# A nanobody against a SnoaL-like protein

The surface covered by the nanobody combined an aromatic stretch of helix, neighbouring hydrophobic strand residues and the C-terminal tail of the target, a SnoaL-like protein from Bacteroidota.

Target sequence: MSSVEKMIDQYILAWNQTGLESYSLEFEKCWGSNALYSDQYSEHTGVQGIADFADQSLKFAPDRKFSVLEIPECHHTYGRYAWKVETGGKTNVGYDYFEFNAEFKITKLISFFTLPDDYPIEKLG

Starting nanobody: QVQLVESGGGSVQAGGSLRLSCAASGRTSSLVVAAWFRQAPGKERENVAVIILGIGKAYYAESVKGRFTISRDNAKNTVYLQMNSLKPEDTAVYYCAAISVGFMGEIRKEHFDYWGQGTQVTVSS

Computed backbone of the complex, before any changes:
Amino acid sequence: MSSVEKMIDQYILAWNQTGLESYSLEFEKCWGSNALYSDQYSEHTGVQGIADFADQSLKFAPDRKFSVLEIPECHHTYGRYAWKVETGGKTNVGYDYFEFNAEFKITKLISFFTLPDDYPIEKLG
Amino acid sequence: QVQLVESGGGSVQAGGSLRLSCAASGRTSSLVVAAWFRQAPGKERENVAVIILGIGKAYYAESVKGRFTISRDNAKNTVYLQMNSLKPEDTAVYYCAAISVGFMGEIRKEHFDYWGQGTQVTVSS
């Protein structure tokens, strides 16, 4: 298993934690001190930023389980991979672009996942 | 801590238009999703429209599609609901609501952290 594969496995392991202390501990192993996380909703910086986001987002999907769908493809200090999340009996797929440093810490990760074209919002609560 | 204040409600004849505003104050940079809900007398509060603030993507209840438009002005920390072709059935108290963290999956009413006081809209025939 390459160092990039280990780094991404650690990142996914971190997302599968519960509780702010566990998020912080596991993200620190793979996340740079000033690293940027970005998705269609928001951006978060550093270990504290992504750990807080992971903790606060759990309420949307308390039974979520993330998995890597492919060996990361990388060249130089850039990479991409696909992942899935299982929650509430549904599966969603997403794709991450990432950058990393010589210590194999992520320095930037941009996540892409499908937003619905039409949301049946009358079913929201 | 965020405060939401609605304005722009009032009385209008069927076929008319109104524009509601929702001004946010406090830690507004933390807001990632805003929505309008409404509650008619004797009915449950229902979601009318949702907007993802960072990218401007909007979703609508079927009963208002093509008539209502949700929008935002991030510089003013304000969300709008333009209501056209109003019907007596649109009579309700309209509430602005917001979420400070976004995640993939369905957005439900219990996910909204902040709520305004509501503004009355009355549509007469």
């Amino acid at each position: 298993m390459s160092s990039v594969e280990k780094m991404i496995d650690q990142y996914i392991l971190a997302w599968n934690q519960t509780g702010l202390e566990s998020y912080s501990l596991e993200f620190e192993k793979c996340w740079g001190s000033n690293a940027l996380y970005s998705d269609q909703y928001s951006e978060h910086t550093g270990v504290q930023g992504i750990a807080d986001f992971a903790d606060q987002s759990l309420k949307f999907a308390p039974d979520r389980k993330f998995s890597v769908l492919e060996i990361p493809e990388c060249h130089h200090t850039y990479g991409r991979y696909a992942w899935k999340v299982e929650t509430g009996g549904k599966t969603n797929v997403g794709y991450d672009y990432f950058e990393f440093n010589a210590e194999f810490k992520i320095t930037k990760l941009i996540s892409f996942f499908t937003l619905p074209d039409d949301y049946p919002i009358e079913k929201l609560g | 801590q965020v405060q939401l204040v609605e304005s722009g409600g009032g009385s209008v004849q069927a076929g008319g238009s109104l524009r509601l505003s929702c001004a946010a104050s406090g830690r507004t940079s933390s807001l990632v999703v805003a929505a309008w809900f409404r509650q008619a007398p004797g009915k449950e509060r229902e979601n009318v429209a949702v907007i993802i603030l960072g990218i401007g993507k909007a979703y609508y209840a079927e009963s208002v599609k093509g008539r209502f438009t949700i929008s935002r002005d991030n510089a003013k920390n304000t969300v709008y609901l333009q209501m056209n072709s109003l019907k007596p059935e649109d009579t309700a108290v309209y509430y602005c609501a917001a979420i400070s963290v976004g995640f993939m999956g369905e957005i439900r009413k219990e996910h909204f952290d902040y709520w305004g006081q509501g503004t009355q809209v009355t549509v007469s025939s």

All structures were modelled, and each mutation's effect was inferred from predictions rather than measured. Numbering runs sequentially along each chain, not by an antibody scheme. Each design was built on, and compared with, the best so far, called the template.

## The helix, strands and tail

The first design, V101F, enlarged a CDR3 valine that lay against target F53, Q56, S57 and F60. Computed binding went down. Of these partners the phenylalanine kept only Q56, suggesting that the ring was too big for the site.

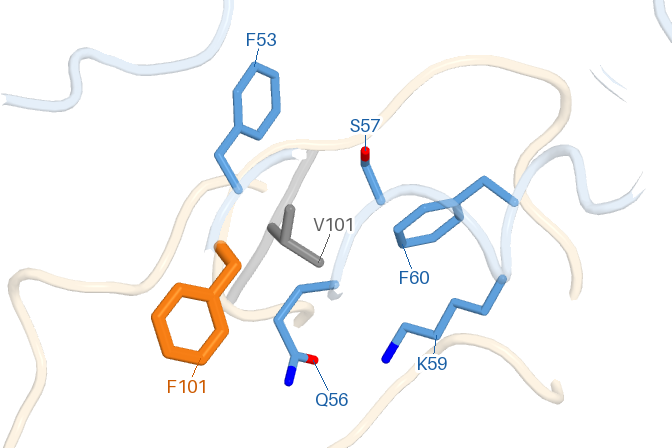
V101F beside target F53, Q56, S57 and F60, with the old side chain gray, the new one orange and target residues blue. Dashes in these pictures mark polar contacts in a single prediction; the description keeps to bonds found in a majority of the models.

M104G removed a CDR3 side chain that reached target W83 and F113. The mutation was predicted to be damaging. Glycine only grazed target Y41 and F113, probably leaving the hydrophobic strand surface unfilled.

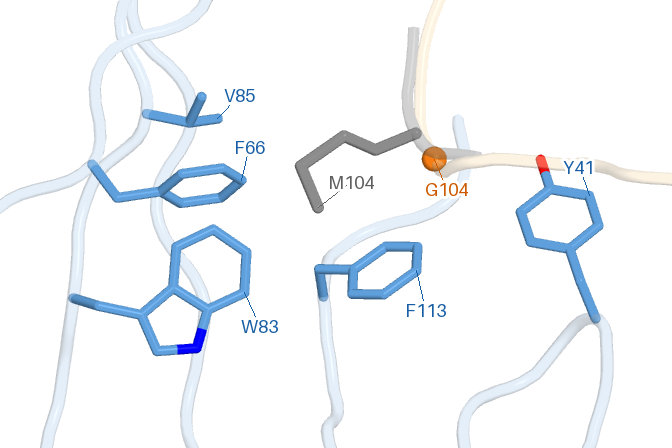
M104G with target Y41, W83 and F113.

In CDR2, Y59E replaced a tyrosine that hydrogen-bonded to the backbone of target P116 and rested on P116, D118 and Y119. Predicted binding was weaker. Glutamate touched target Y119 and I121 but lost the hydrogen bond and brought a like charge near D118, both plausible costs.

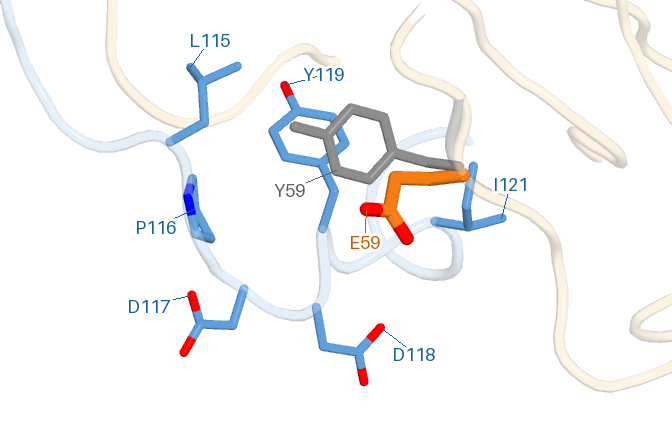
Y59E with target P116, D118, Y119 and I121.

F103W/E106W/R108K altered CDR3, where F103 nestled among target W15, S57, F60, A61, R64 and F66, E106 formed a salt bridge with target K90, and R108 brushed target L124. Computed binding hardly moved, and the template stayed. W103 kept much of that packing and gained a backbone hydrogen bond with target Y41, while W106 traded the salt bridge for target Y119 and P120. Gains and losses may have cancelled.

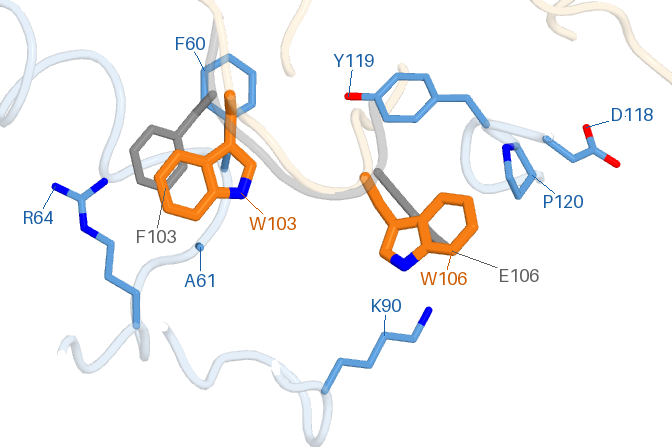
F103W/E106W with target F60, R64, K90, Y119 and P120.

## The loop before the helix and the CDR3 contacts

G54S added a side chain to a CDR2 glycine with no steady target contact. It was predicted to be advantageous and was carried forward. Serine hydrogen-bonded to the backbone of target Q40, the likely source of the gain, since a small hydroxyl can reach an exposed peptide group without crowding it.

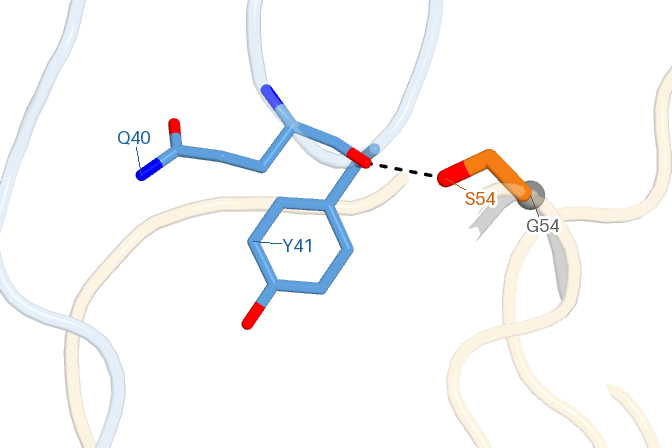
G54S with target Q40 and Y41.

V32L/R108D/F112M changed binder residues that rested on target Y41, E122 and I121, respectively. Computed binding fell sharply, and the nanobody could no longer be placed reliably. Aspartate near target E122 might have been repelled, but the cause could not be assigned.

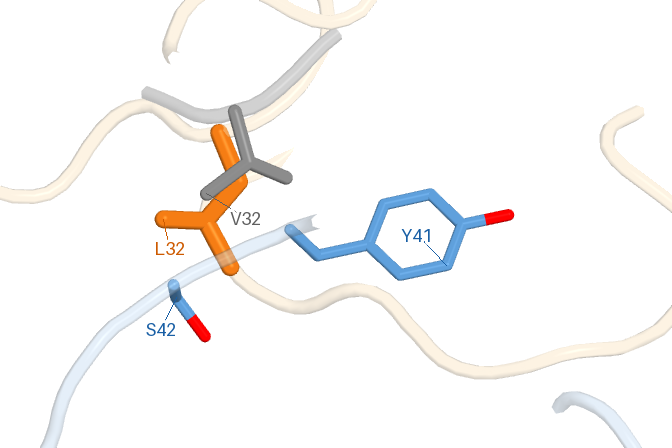
V32L with target Y41 and S42.

S54K/F103V/E106V replaced the serine bonded to target Q40, the ring lodged near target W15 and F66, and the glutamate paired with target K90. Predicted binding weakened. The hydrogen bond and salt bridge disappeared, V103 lay on target Y41 and F60, and binder V101 lost most of its helix contacts. Any of these changes could have contributed.

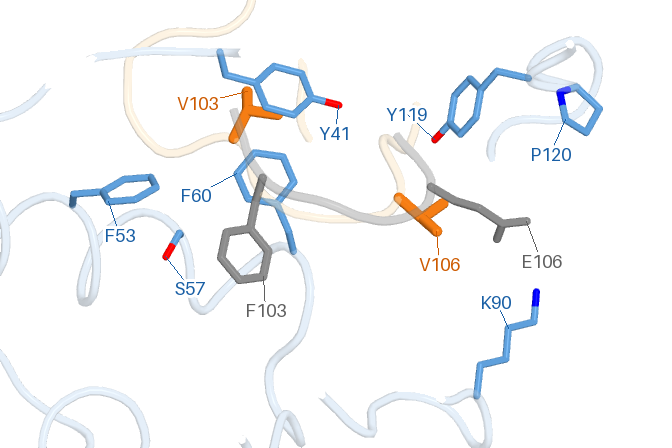
F103V/E106V with target Y41, F60 and K90.

M104L returned to the methionine on target W83 and F113. It was predicted to be tolerated, leaving the template unchanged. Leucine retained both partners and added target V85, so either aliphatic side chain seemed able to cover the strands.

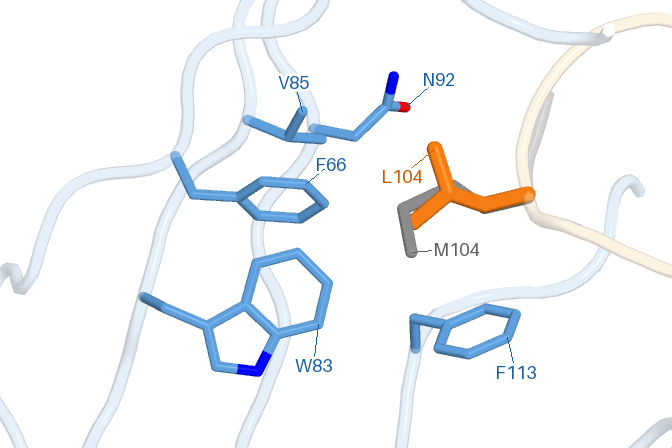
M104L with target W83, V85 and F113.

## The aromatic surface beneath CDR3

In S100T/G102Y/F112Y, binder S100 had no steady partner, G102 skimmed target Y41 and F53, and F112 lay on target I121. Computed binding went up, making this the template. Y102 packed against target Y41 and F60, while T100 and Y112 made no lasting contact. The new aromatic packing may have helped, but the whole pose shifted too: binder F103 reached target F53 and F113, and binder Y59 lost its bond to target P116.

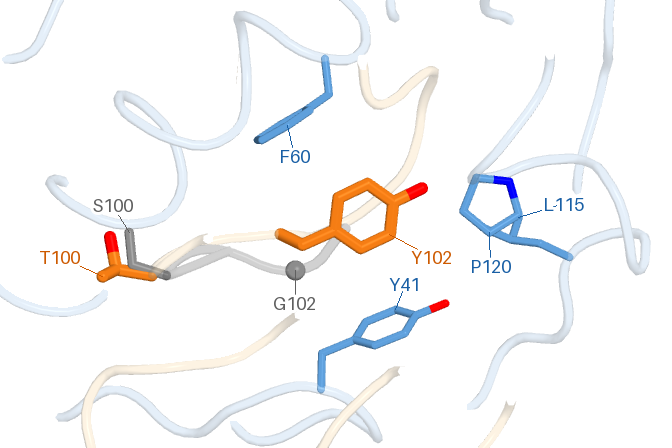
S100T/G102Y with target Y41 and F60.

S54N/G105F/E106K involved the serine bonded to target Q40, a glycine grazing target F60 and A61, and a glutamate that touched target E122 and shared a backbone hydrogen bond with F60. The combination was predicted to be damaging. N54 preserved the Q40 bond, and F105 packed on target F60, A61, V85 and T87. K106, however, lost the backbone bond and approached target K90, so repulsion may have offset the added packing.

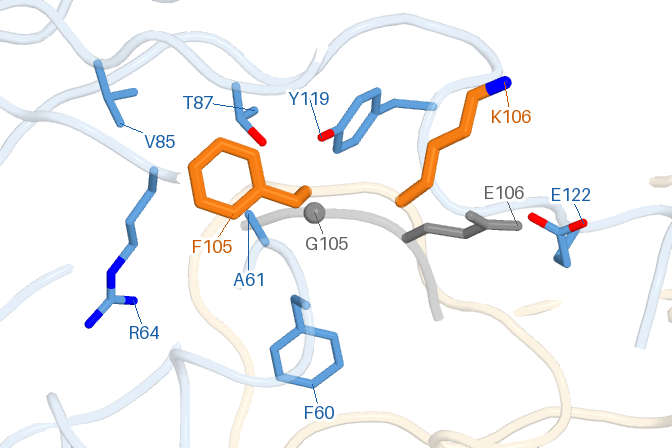
G105F/E106K with target F60, A61, V85 and T87.

Next came V33I/F103A/M104L. Binder V33 had no steady contact, F103 touched target W15, F53, F66 and F113, and M104 covered target W83, V85 and F113. Predicted binding was stronger, and all three mutations were kept. I33 remained without a steady partner, A103 touched only target F53, and L104 lay on target F66 and V85. Removing the ring perhaps let leucine settle against F66, although the contacts did not explain the gain.

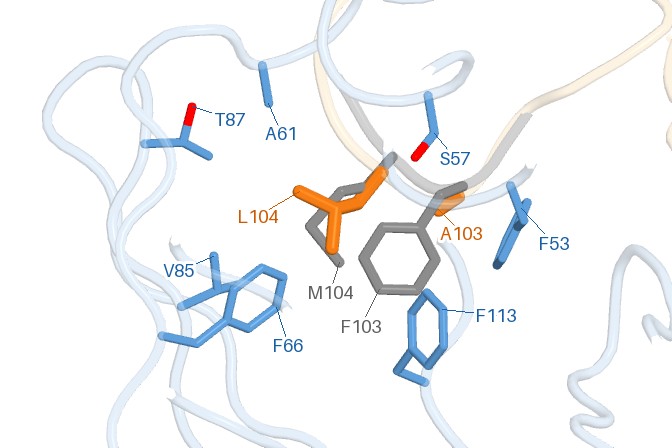
F103A/M104L with target F53, F66 and V85.

Y59T/I99L/Y102D replaced binder Y59, now spread along the target's tail and again bonded to its P116 backbone, I99 on target F60, and Y102 on target Y41 and F60. Predicted binding was far weaker, and no dependable pose emerged. Losing both tyrosines and putting a charge against aromatic rings were plausible causes, though neither was isolated.

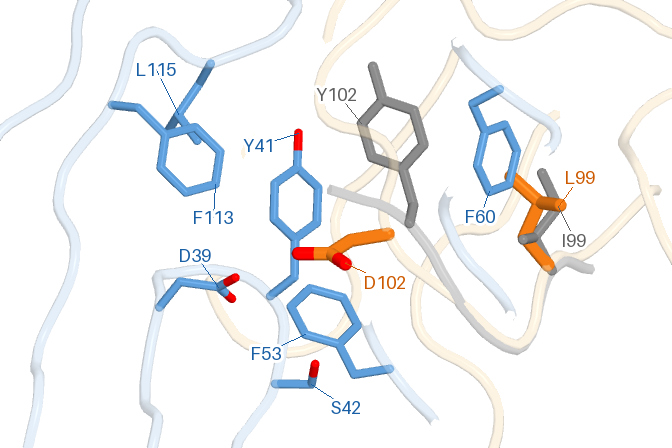
I99L/Y102D with target Y41, F53 and F60.

I99L/K109L changed the isoleucine on target F60 and a lysine that just reached the target's terminal G125. Computed binding rose, and the design became the template. L99 still lay on F60, L109 only brushed G125, and binder V101 regained contact with F60. A subtly better fit around that ring was possible, but neither mutation could be credited alone.

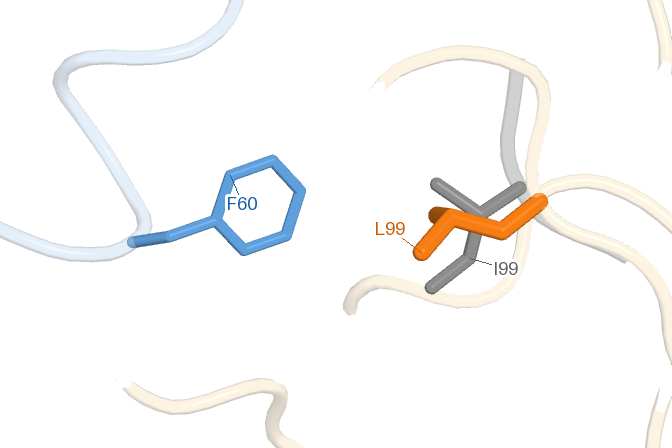
I99L with target F60.

## The tail and the hydrophobic hollow

L104M/L109D exchanged the leucines that contacted target F66 and V85 and grazed target G125. Computed binding dropped. M104 kept both partners and added target W83, whereas D109 had no steady contact. Framework N47 lost its hydrogen bonds to the backbone of target L124 and G125, and framework F37 left G125. Since methionine and leucine had been interchangeable earlier, aspartate near the negatively charged C-terminus was the likelier cause.

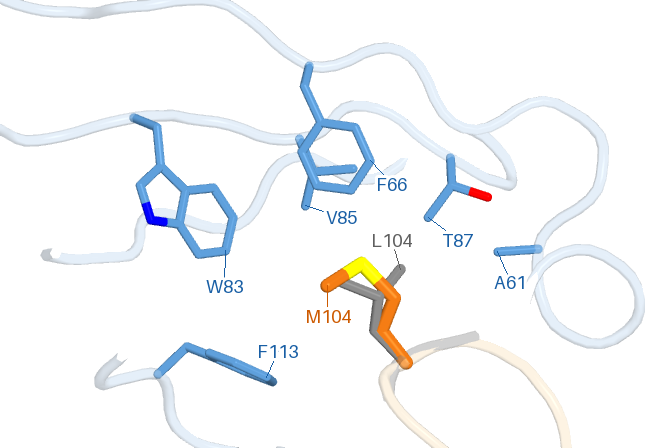
L104M with target F66, W83 and V85.

Y59R replaced the tyrosine that now hydrogen-bonded to the backbone of target L115 and packed on L115, D117, Y119 and L124. The mutation was predicted to be damaging. Arginine formed a salt bridge and a hydrogen bond with target D117, yet most of the ring's packing vanished, as did the framework contacts with target L124 and G125. With either charge disfavored here, the tail apparently depended on the tyrosine's shape and hydroxyl.

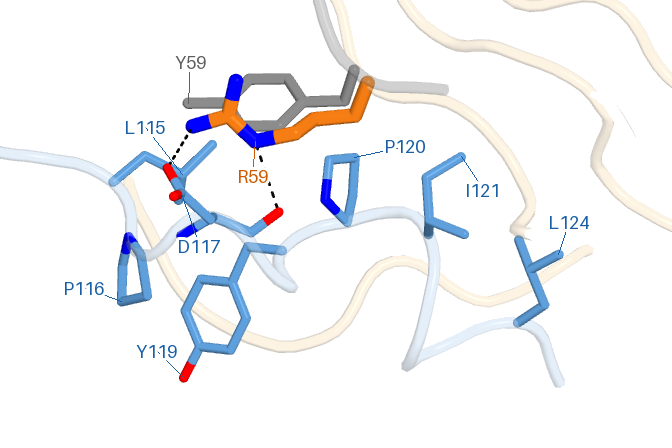
Y59R with target L115, D117, Y119 and L124.

V50I/A103D changed a valine on target I121 and L124 and the alanine on target F53. Predicted binding was essentially level, so the template was retained. Both positions kept their partners, and D103 added a salt bridge with target R64, which may only have repaid the cost of burying a charge.

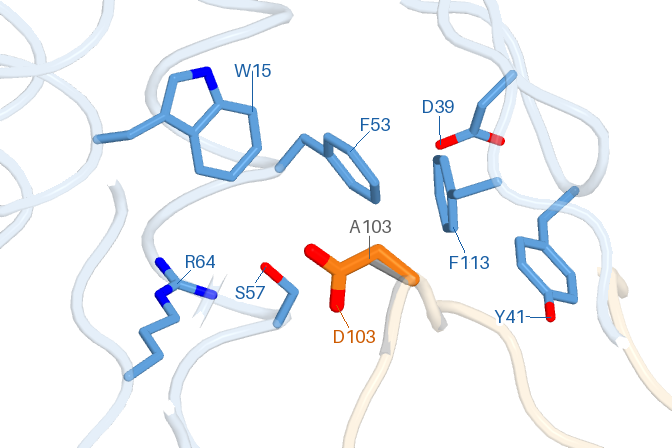
A103D with target F53 and R64.

In A103F/L104G/I107L, binder A103 touched target F53, L104 covered target F66 and V85, and I107 packed on target F60, L124 and G125 while making backbone hydrogen bonds with K123 and G125. Computed binding plunged. F103 regained broad contacts, but G104 left the strands, and L107 swapped its hold on the tail's end for a backbone bond with target P120. Glycine at 104 had already been unfavorable alone, and the loosened tail probably added to the loss.

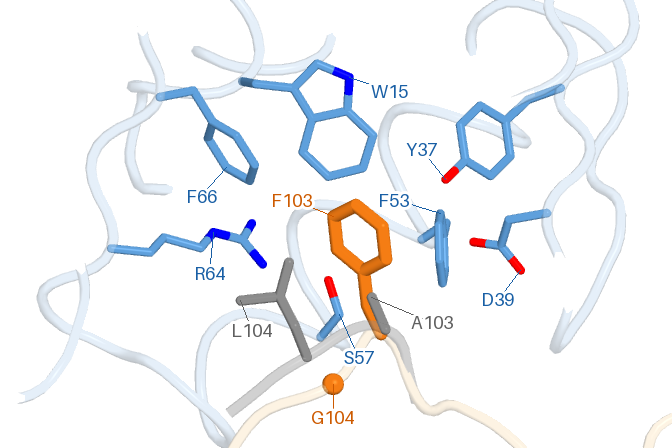
A103F/L104G with target W15, F53, S57 and F66.

## The whole interface

The best design was the template produced by I99L/K109L, carrying V33I/G54S/I99L/S100T/G102Y/F103A/M104L/K109L/F112Y. Its interface was confidently modelled, and its predicted binding was far stronger than that of the starting nanobody.

Final nanobody: QVQLVESGGGSVQAGGSLRLSCAASGRTSSLVIAAWFRQAPGKERENVAVIILSIGKAYYAESVKGRFTISRDNAKNTVYLQMNSLKPEDTAVYYCAALTVYALGEIRLEHYDYWGQGTQVTVSS

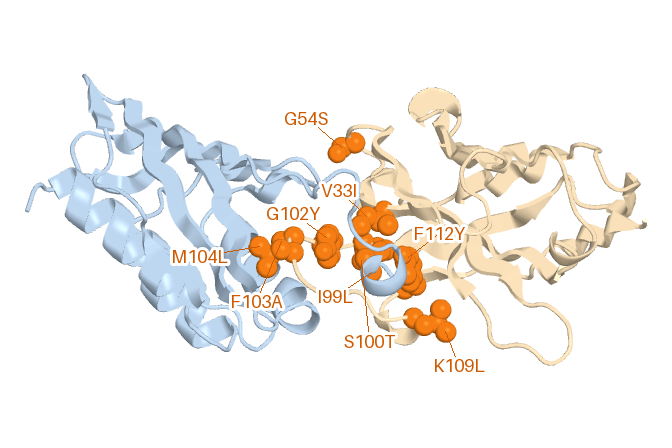
The final complex, with the target pale blue, the binder pale orange and side chains that differ from the start as orange spheres.

The predictions favored a hydrophobic CDR3 gathered around target F60, with binder L99, V101, Y102 and I107 all touching that ring. Position 101 suited a compact valine, and the tyrosine at 102 also reached target Y41. Position 104 needed an aliphatic side chain, leucine or methionine, over the strand surface around target V85. Position 103 was more permissive: alanine sufficed, and aspartate was tolerated alongside V50I.

At the edges, the predictions favored hydrogen bonds to the target's backbone. Binder S54 engaged target Q40, binder Y59 bonded to target L115 while lying along the tail, and binder N47, I107 and Y112 held the tail's end.

They disfavored phenylalanine at binder position 101, glycine at 104 and either charge at 59. On the less certain evidence of combined mutations, they also argued against acidic residues at 102, 108 and 109, and lysine at 106. Added salt bridges did not raise computed binding, so preserving the packing and the hold on the tail appeared to matter more.